# Reshaping a nanobody against a DUF4440 protein

The target is a DUF4440 domain-containing protein from Halobacteriales, and the binder is a 121-residue nanobody. All structures and binding effects here come from computation, not measurement.

Target sequence: MFEACEREAREFHEFLEGWLSGAAPETDAAFDRTDALAAPFEIVGPDGDRRDRAALLADLRAAHGSRPSLTVEVRDVRRRVAEGDLALVTYRERQADDEGTAVRLASALFGNDPGAPNGVSWLHVHETWLDGGG

Starting design: QVQLVETGGGSVQAGDSLTLSCAASERITRSYTIGWYRQVPGKEREPVAALRVYNGRTNYADSVEGRFTISRDNAKNTMYLRMSSLKPEDTAVYYCAARRDLFGPISYTYWGQGTQVTVSS

Co-folded model of the target and the binder:
């Protein structure tokens, strides 16, 4: 399960890079990669803003090609706990563009989901800023 | 929705200084990167200066580094571009921008309407 979560974290961020940079086509087929987000999915951003699945998908659809110079890298993925059908991992999300670099620390909760691209679906993400811009 | 309104543009002579202001309709939180861009007719809009709010780091285009300074006044919810030693090649429409980082790499950028700066030789 942990290896699936790591692969999903890296591959979902590859999708985000392609979508937000505009390298991926603006099509429903490309957007279907978001099916990896489970129905009860929620994310909390570094300011404490919250989005459920529907609101996040609306934001993401509106943001196609909005960051043309963006690159995204997932680093330092760590297994925290895996119990039953659930796994918690943490990772660093490094973004770079023409305005510089930024790093977030993310905690991600995954559920077992045999129908998802990597056999896991995203249940919850919580992000915070890291100082130092590494 | 954040609305941005630029003021302070105008005509000046080479070597003069000019300060642009940008008022924001909503509080600019630490999740924002604020910036100034400029556009010469017939060319693409180019970045001039940026400030990442949560850590205060700034970036400048090579062509303006040492001459231009981006800053903000949090109490007035206003950002500034102080331009010194202006050159005719600085002539452009200047836009302020605020990029709000949402979730992961998802962001949304709000733009002002622009203000003209003309520098005569």
């Amino acid at each position: 399960m942990f290896e699936a979560c790591e692969r999903e974290a890296r591959e979902f961020h590859e999708f985000l890079e392609g979508w937000l940079s505009g390298a991926a086509p603006e099509t429903d087929a490309a957007f279907d990669r978001t099916d990896a987000l489970a129905a009860p999915f929620e994310i909390v951003g570094p300011d404490g803003d919250r989005r459920d699945r529907a609101a996040l998908l609306a934001d993401l659809r509106a943001a196609h090609g909005s960051r043309p110079s963006l690159t995204v890298e997932v680093r330092d993925v760590r297994r925290r706990v895996a119990e039953g059908d659930l796994a918690l991992v943490t990772y660093r999300e490094r973004q770079a563009d023409d305005e510089g670099t930024a790093v977030r620390l993310a905690s991600a909760l995954f559920g077992n989901d045999p129908g998802a691209p990597n056999g896991v679906s995203w249940l919850h993400v919580h992000e915070t800023w890291l100082d130092g811009g590494g | 929705q954040v609305q941005l309104v630029e003021t302070g543009g105008g005509s000046v002579q080479a070597g003069d200084s000019l300060t642009l202001s940008c008022a924001a309709s909503e509080r600019i939180t630490r999740s924002y990167t604020i910036g100034w861009y400029r556009q010469v007719p017939g060319k693409e809009r180019e970045p001039v200066a940026a400030l990442r709010v949560y850590n205060g780091r700034t970036n400048y285009a090579d062509s303006v580094e040492g001459r231009f300074t981006i800053s903000r006044d949090n109490a007035k919810n206003t950002m500034y571009l102080r331009m010194s030693s202006l050159k005719p090649e600085d002539t452009a429409v200047y836009y302020c921008a605020a990029r709000r980082d949402l979730f992961g790499p998802i962001s949304y950028t709000y733009w002002g309407q622009g203000t003209q700066v003309t520098v005569s030789s």

Numbering runs sequentially along each chain, without an antibody scheme. The binder leans mainly on its third binding loop, CDR3. There, F103 lies against a target patch including I43 and L56, P105 nestles among the target's L16, L20, L70 and V72, and R99 and R100 pair with acidic side chains. CDR1 hydrogen-bonds to target D47, while Y54 in CDR2 rests on target W129 and L130.

Each mutant is built from the best design so far, the working design, and compared with it.

## R99A

Binder R99 forms salt bridges with target D97 and E99, though it also sits near the like charge of target R67. Replacing it with alanine is predicted to make the nanobody bind worse.

The mutant has no reliable pose. The likely reason is that pairing with the acidic loop is worth more than relief from R67.

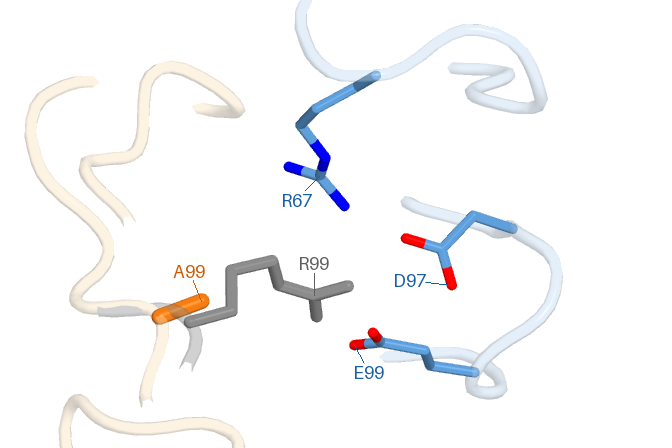
R99A beside target R67, D97 and E99, with the old side chain gray, the new one orange and target residues blue. These views use one predicted model apiece and draw its polar contacts as dashes; the description keeps to bonds found in a majority of the models.

## R30L/D101V/F103L

Binder R30 grazes target W129, D101 rests against it, and F103 covers the patch around target I43. With these replacements, the modelled complex weakens.

No dependable pose emerges, so contacts cannot show which change is responsible.

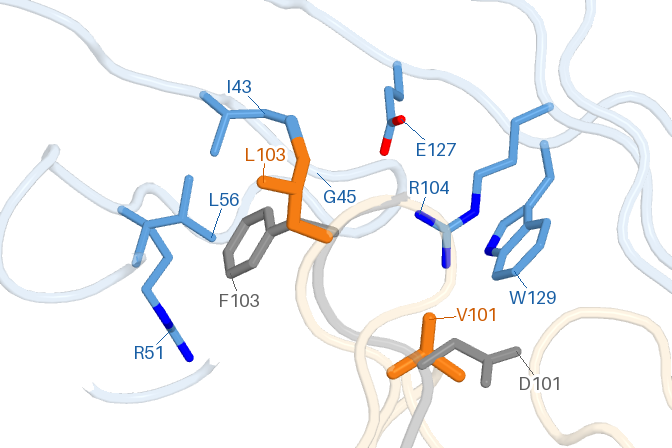
F103L and D101V, with target residues including I43, L56 and W129.

## R30Q/P105S

Binder R30 is peripheral, whereas P105 sits in the hydrophobic pocket around target L16, L20 and V72. Built into the working design, this pair loosens predicted binding.

The new contacts are uncertain. A small, polar serine plausibly suits the pocket poorly, although R30Q may contribute.

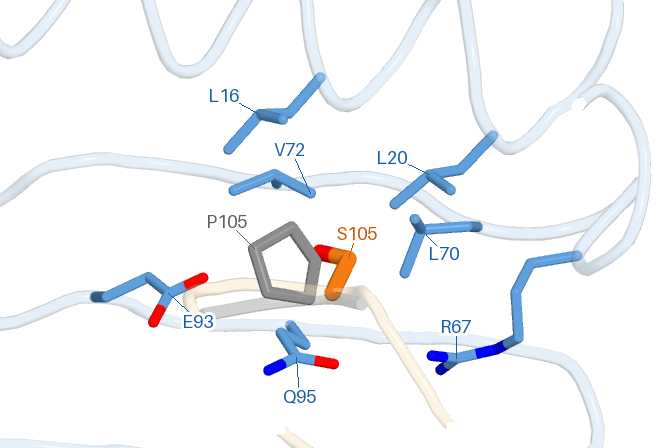
P105S among target residues including L16, L20, L70 and V72.

## R57L/P105E

Binder R57 has no consistent target partner, and P105 occupies the pocket. Together, the replacements are expected to make the nanobody bind worse.

This mutant cannot be placed confidently. Burying a carboxylate among leucines could be costly, but that effect is not separated from R57L.

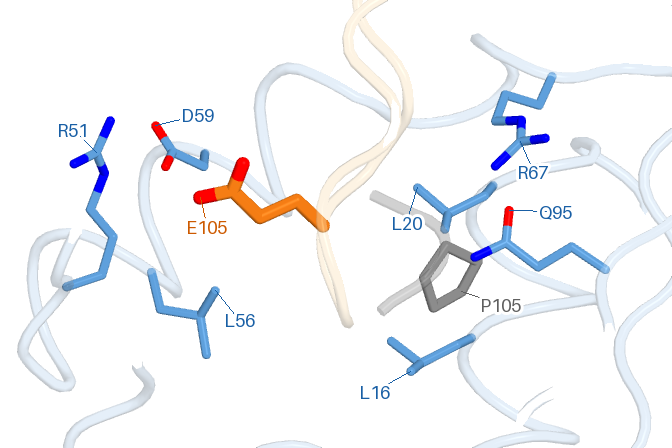
P105E laid onto the earlier design's pose, near target L16, L20, R67 and Q95.

## S107N

Binder S107 only brushes target R67. With asparagine here, the computed complex weakens.

There is no trustworthy pose, and the faint original contact does not explain the loss.

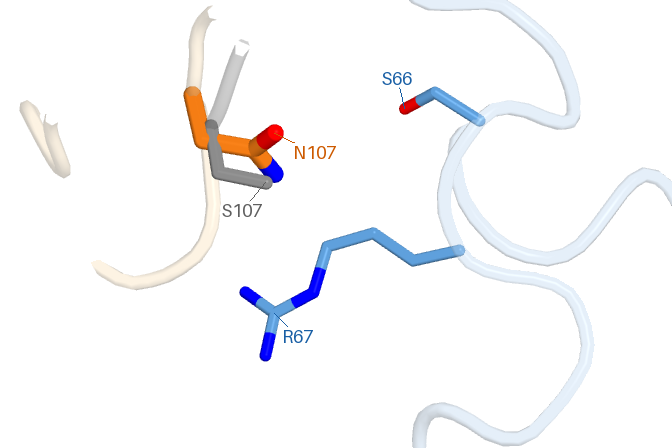
S107N beside target S66 and R67.

## R52F/D101L/F103P

Binder R52 hydrogen-bonds to the backbone of target T101, D101 lies on target W129, and F103 spans the I43 patch. Introduced together, these replacements tighten predicted binding, and the mutant becomes the working design.

F52 now lies along target E99 through A102. L101 keeps the W129 contact and hydrogen-bonds through its backbone to target R104, while P103 retains only I43. Binder P105 gains contact with target E93, although binder Y54 and G104 lose hydrogen bonds.

Leucine probably suits a tryptophan surface better than aspartate does, and proline may stiffen the loop. No replacement can take sole credit, and the earlier mutant containing D101V suggests that a hydrophobic residue at 101 is no guarantee.

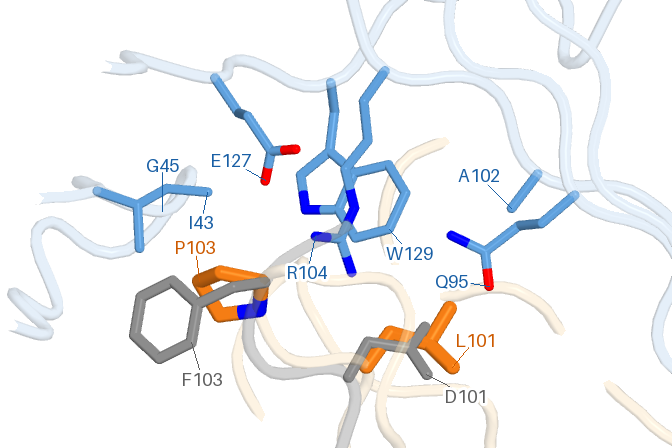
F103P and D101L, with target residues including I43, R104 and W129.

## R99K/R100K

Binder R99 pairs with target D97 and E99, and R100 now pairs with target D47 and D49. The lysines are predicted to make the nanobody bind better, and both are carried forward.

K99 keeps its salt bridges and remains near target R67. K100 holds only D49, and binder P105 regains contact with target V72. Lysine may fit more easily while preserving the charge, but the contacts give no clear explanation.

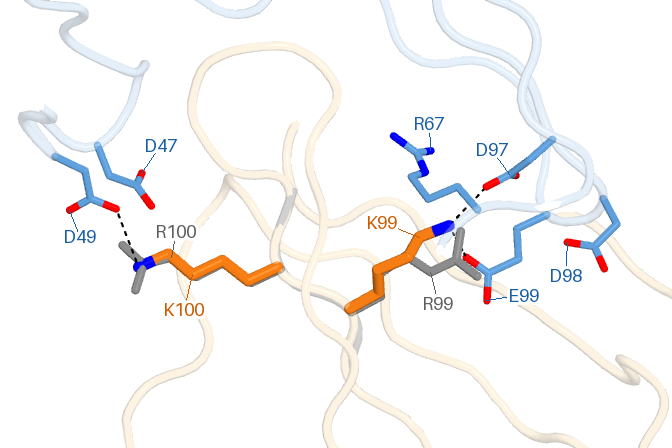
R99K and R100K, with target residues including D47, D49, D97 and E99.

## Y54H/K100R/P105K

Binder Y54 touches target A102, W129 and L130 and hydrogen-bonds to the V103 backbone. Binder K100 pairs with target D49, and P105 fills the pocket. Owing to these replacements, the modelled complex weakens.

H54 keeps only W129, while R100 still pairs with D49. K105 forms salt bridges with target E93 and E127, but gives up the hydrophobic contacts and approaches the positive target R104. CDR1 also loses polar contacts. The new salt bridges apparently cannot repay the combined losses.

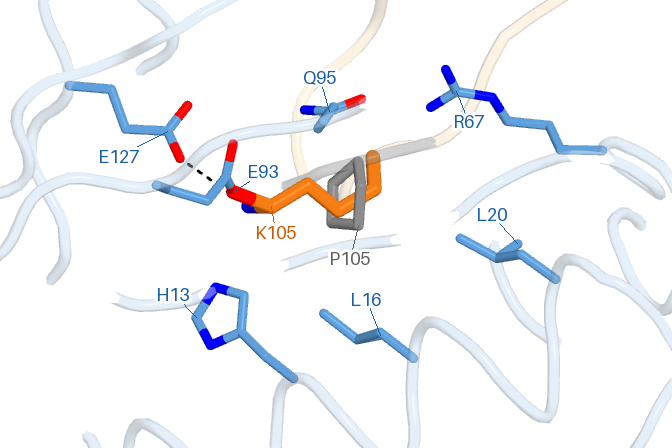
P105K among target residues including L16, L20, E93 and E127.

## Y54D

This time binder Y54, resting on target A102, W129 and L130, changes alone. Placed in the working design, aspartate greatly loosens predicted binding.

No convincing pose remains. A short, charged side chain probably cannot reproduce the ring's packing or reach the target's V103 backbone.

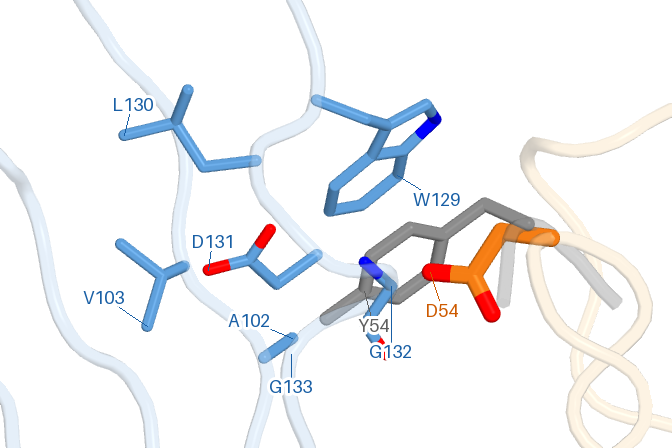
Y54D, with target residues including A102, V103, W129 and L130.

## S31K/G104K

Binder S31 hydrogen-bonds to target D47 and W129, while G104 lightly touches target I43, R104 and E127. Lysines at both positions are expected to make binding far worse.

The mutant's placement is unresolved. Either site may lack room for a long side chain, and glycine may permit a bend that CDR3 needs.

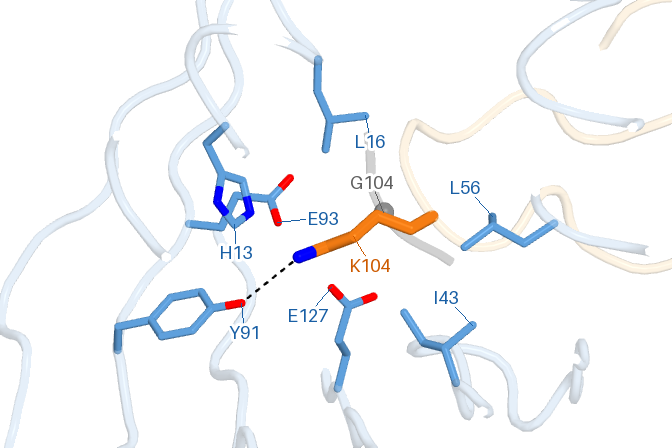
G104K among target residues including I43, E93 and E127.

## T29Q

Binder T29 hydrogen-bonds to target D47. With glutamine in its place, the computed complex strengthens, and Q29 joins the working design.

Q29 itself only skims D47. Elsewhere, binder T33 gains a hydrogen bond to target E99, and binder I106 trades target L20 for A63. The benefit may come from a small shift in seating, since the local contact does not explain it.

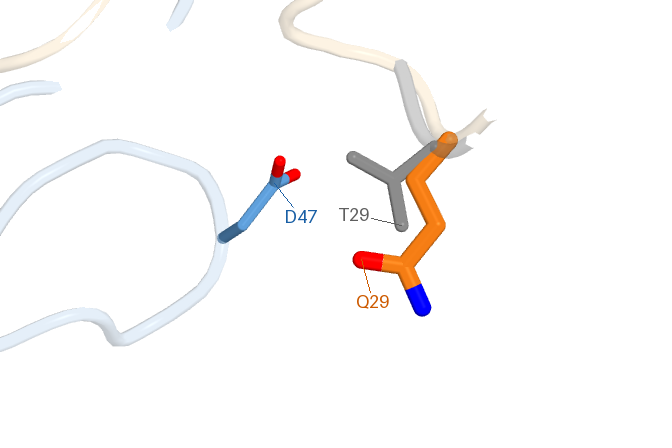
T29Q beside target D47.

## R30S/I106P/S107T

Binder R30 grazes target D47 and W129, I106 sits against target D59, L60 and A63, and S107 now rests on target R67. Engineered into the working design, these replacements sharply loosen predicted binding.

No reliable pose is found. A proline directly after P105 might distort the loop and pull it off the target helix, though the other changes could also matter.

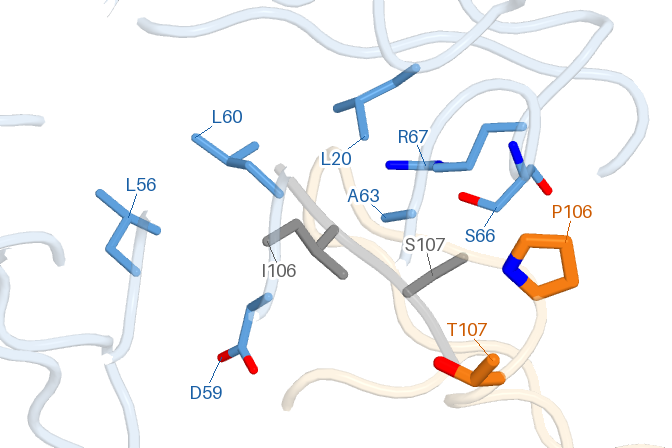
I106P and S107T laid onto the earlier design's pose, near target D59, L60, A63 and R67.

## F52H/P105F

Binder F52 lines target E99 through A102, and P105 contacts target L16, L20, V72 and E93. This pair is predicted to make the nanobody bind far worse.

H52 exchanges broad packing for a hydrogen bond to the target's E99 backbone. F105 reaches target H13 and Q95 but loses L20, and binder T33 and P47 lose their hold on the acidic loop. Reduced packing at 52, an oversized ring at 105, or both could be responsible.

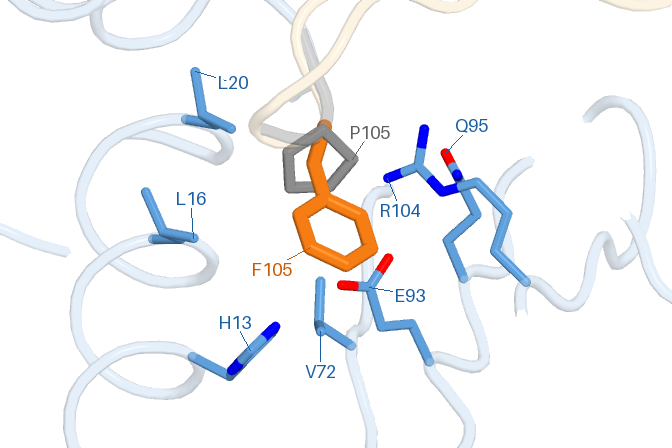
P105F among target residues including H13, L16, L20 and V72.

## T33V

Binder T33 hydrogen-bonds to target E99. With valine here, the modelled complex holds about as well as before, and the working design keeps threonine.

The similarly shaped V33 rests against E99, suggesting that the hydrogen bond adds little over simple contact.

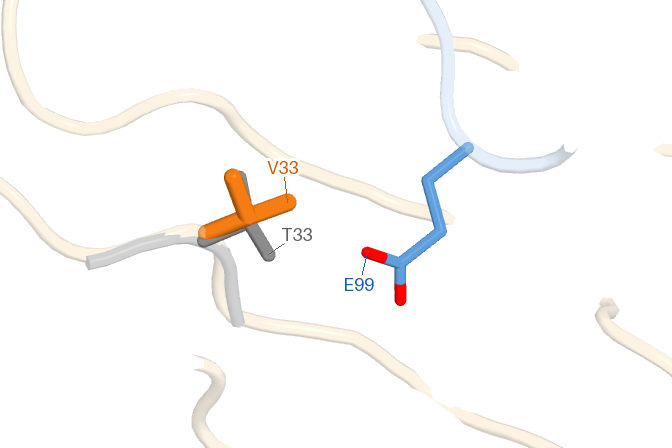
T33V beside target E99.

## N55T/L101T

Binder N55 hardly reaches target D131, while L101 lies on target W129. Added to the working design, the threonines greatly loosen predicted binding.

The new pose is uncertain. Threonine may cover W129 poorly. Like the valine tried earlier, it is short and branches near the backbone, but neither is tested alone.

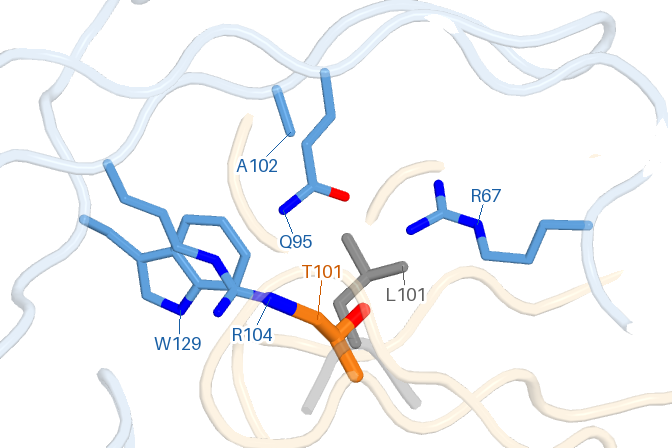
L101T, with target residues including A102, R104 and W129.

## The final design: T29Q/R52F/R99K/R100K/D101L/F103P

The best design overall is: QVQLVETGGGSVQAGDSLTLSCAASERIQRSYTIGWYRQVPGKEREPVAALFVYNGRTNYADSVEGRFTISRDNAKNTMYLRMSSLKPEDTAVYYCAAKKLLPGPISYTYWGQGTQVTVSS

It is predicted to bind far better than the starting design, with moderate confidence in the modelled interface.

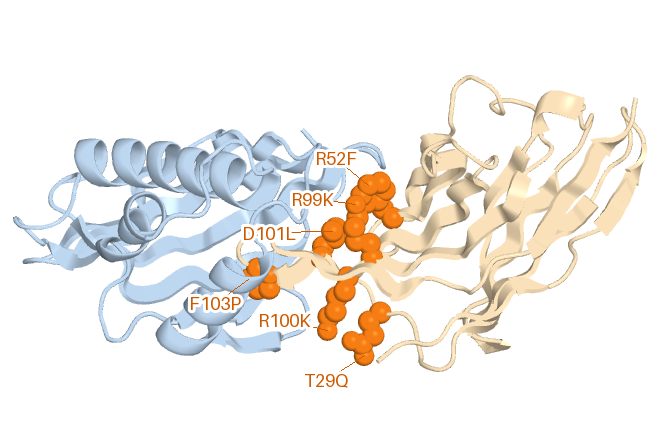
The final complex, with the target pale blue, the binder pale orange and side chains that differ from the start as orange spheres.

## What this target wants

The predictions favor a compact, largely nonpolar CDR3 tip: L101 on target W129, P103 on target I43, glycine at 104, P105 in the target's L16, L20 and V72 pocket, and I106 against the helix bearing target L60. Every mutant that replaces P105 fares worse, although each carries other changes too.

Around that tip, they favor positive charges at binder 99 and 100, with the lysine pair preferred, facing target D97, E99 and D49. They also favor aromatic rings in CDR2, with F52 along the target's E99 to A102 stretch and Y54 on target W129. In CDR1, glutamine is preferred to threonine at 29, while 33 accepts threonine or valine.

The clearest things to avoid are alanine at binder 99, aspartate at 54 and asparagine at 107, each unfavorable alone. Combined replacements also caution against lysines at 31 and 104, threonine at 101 and proline at 106. On this surface, trading snug packing for extra polar contacts generally does not improve predicted binding.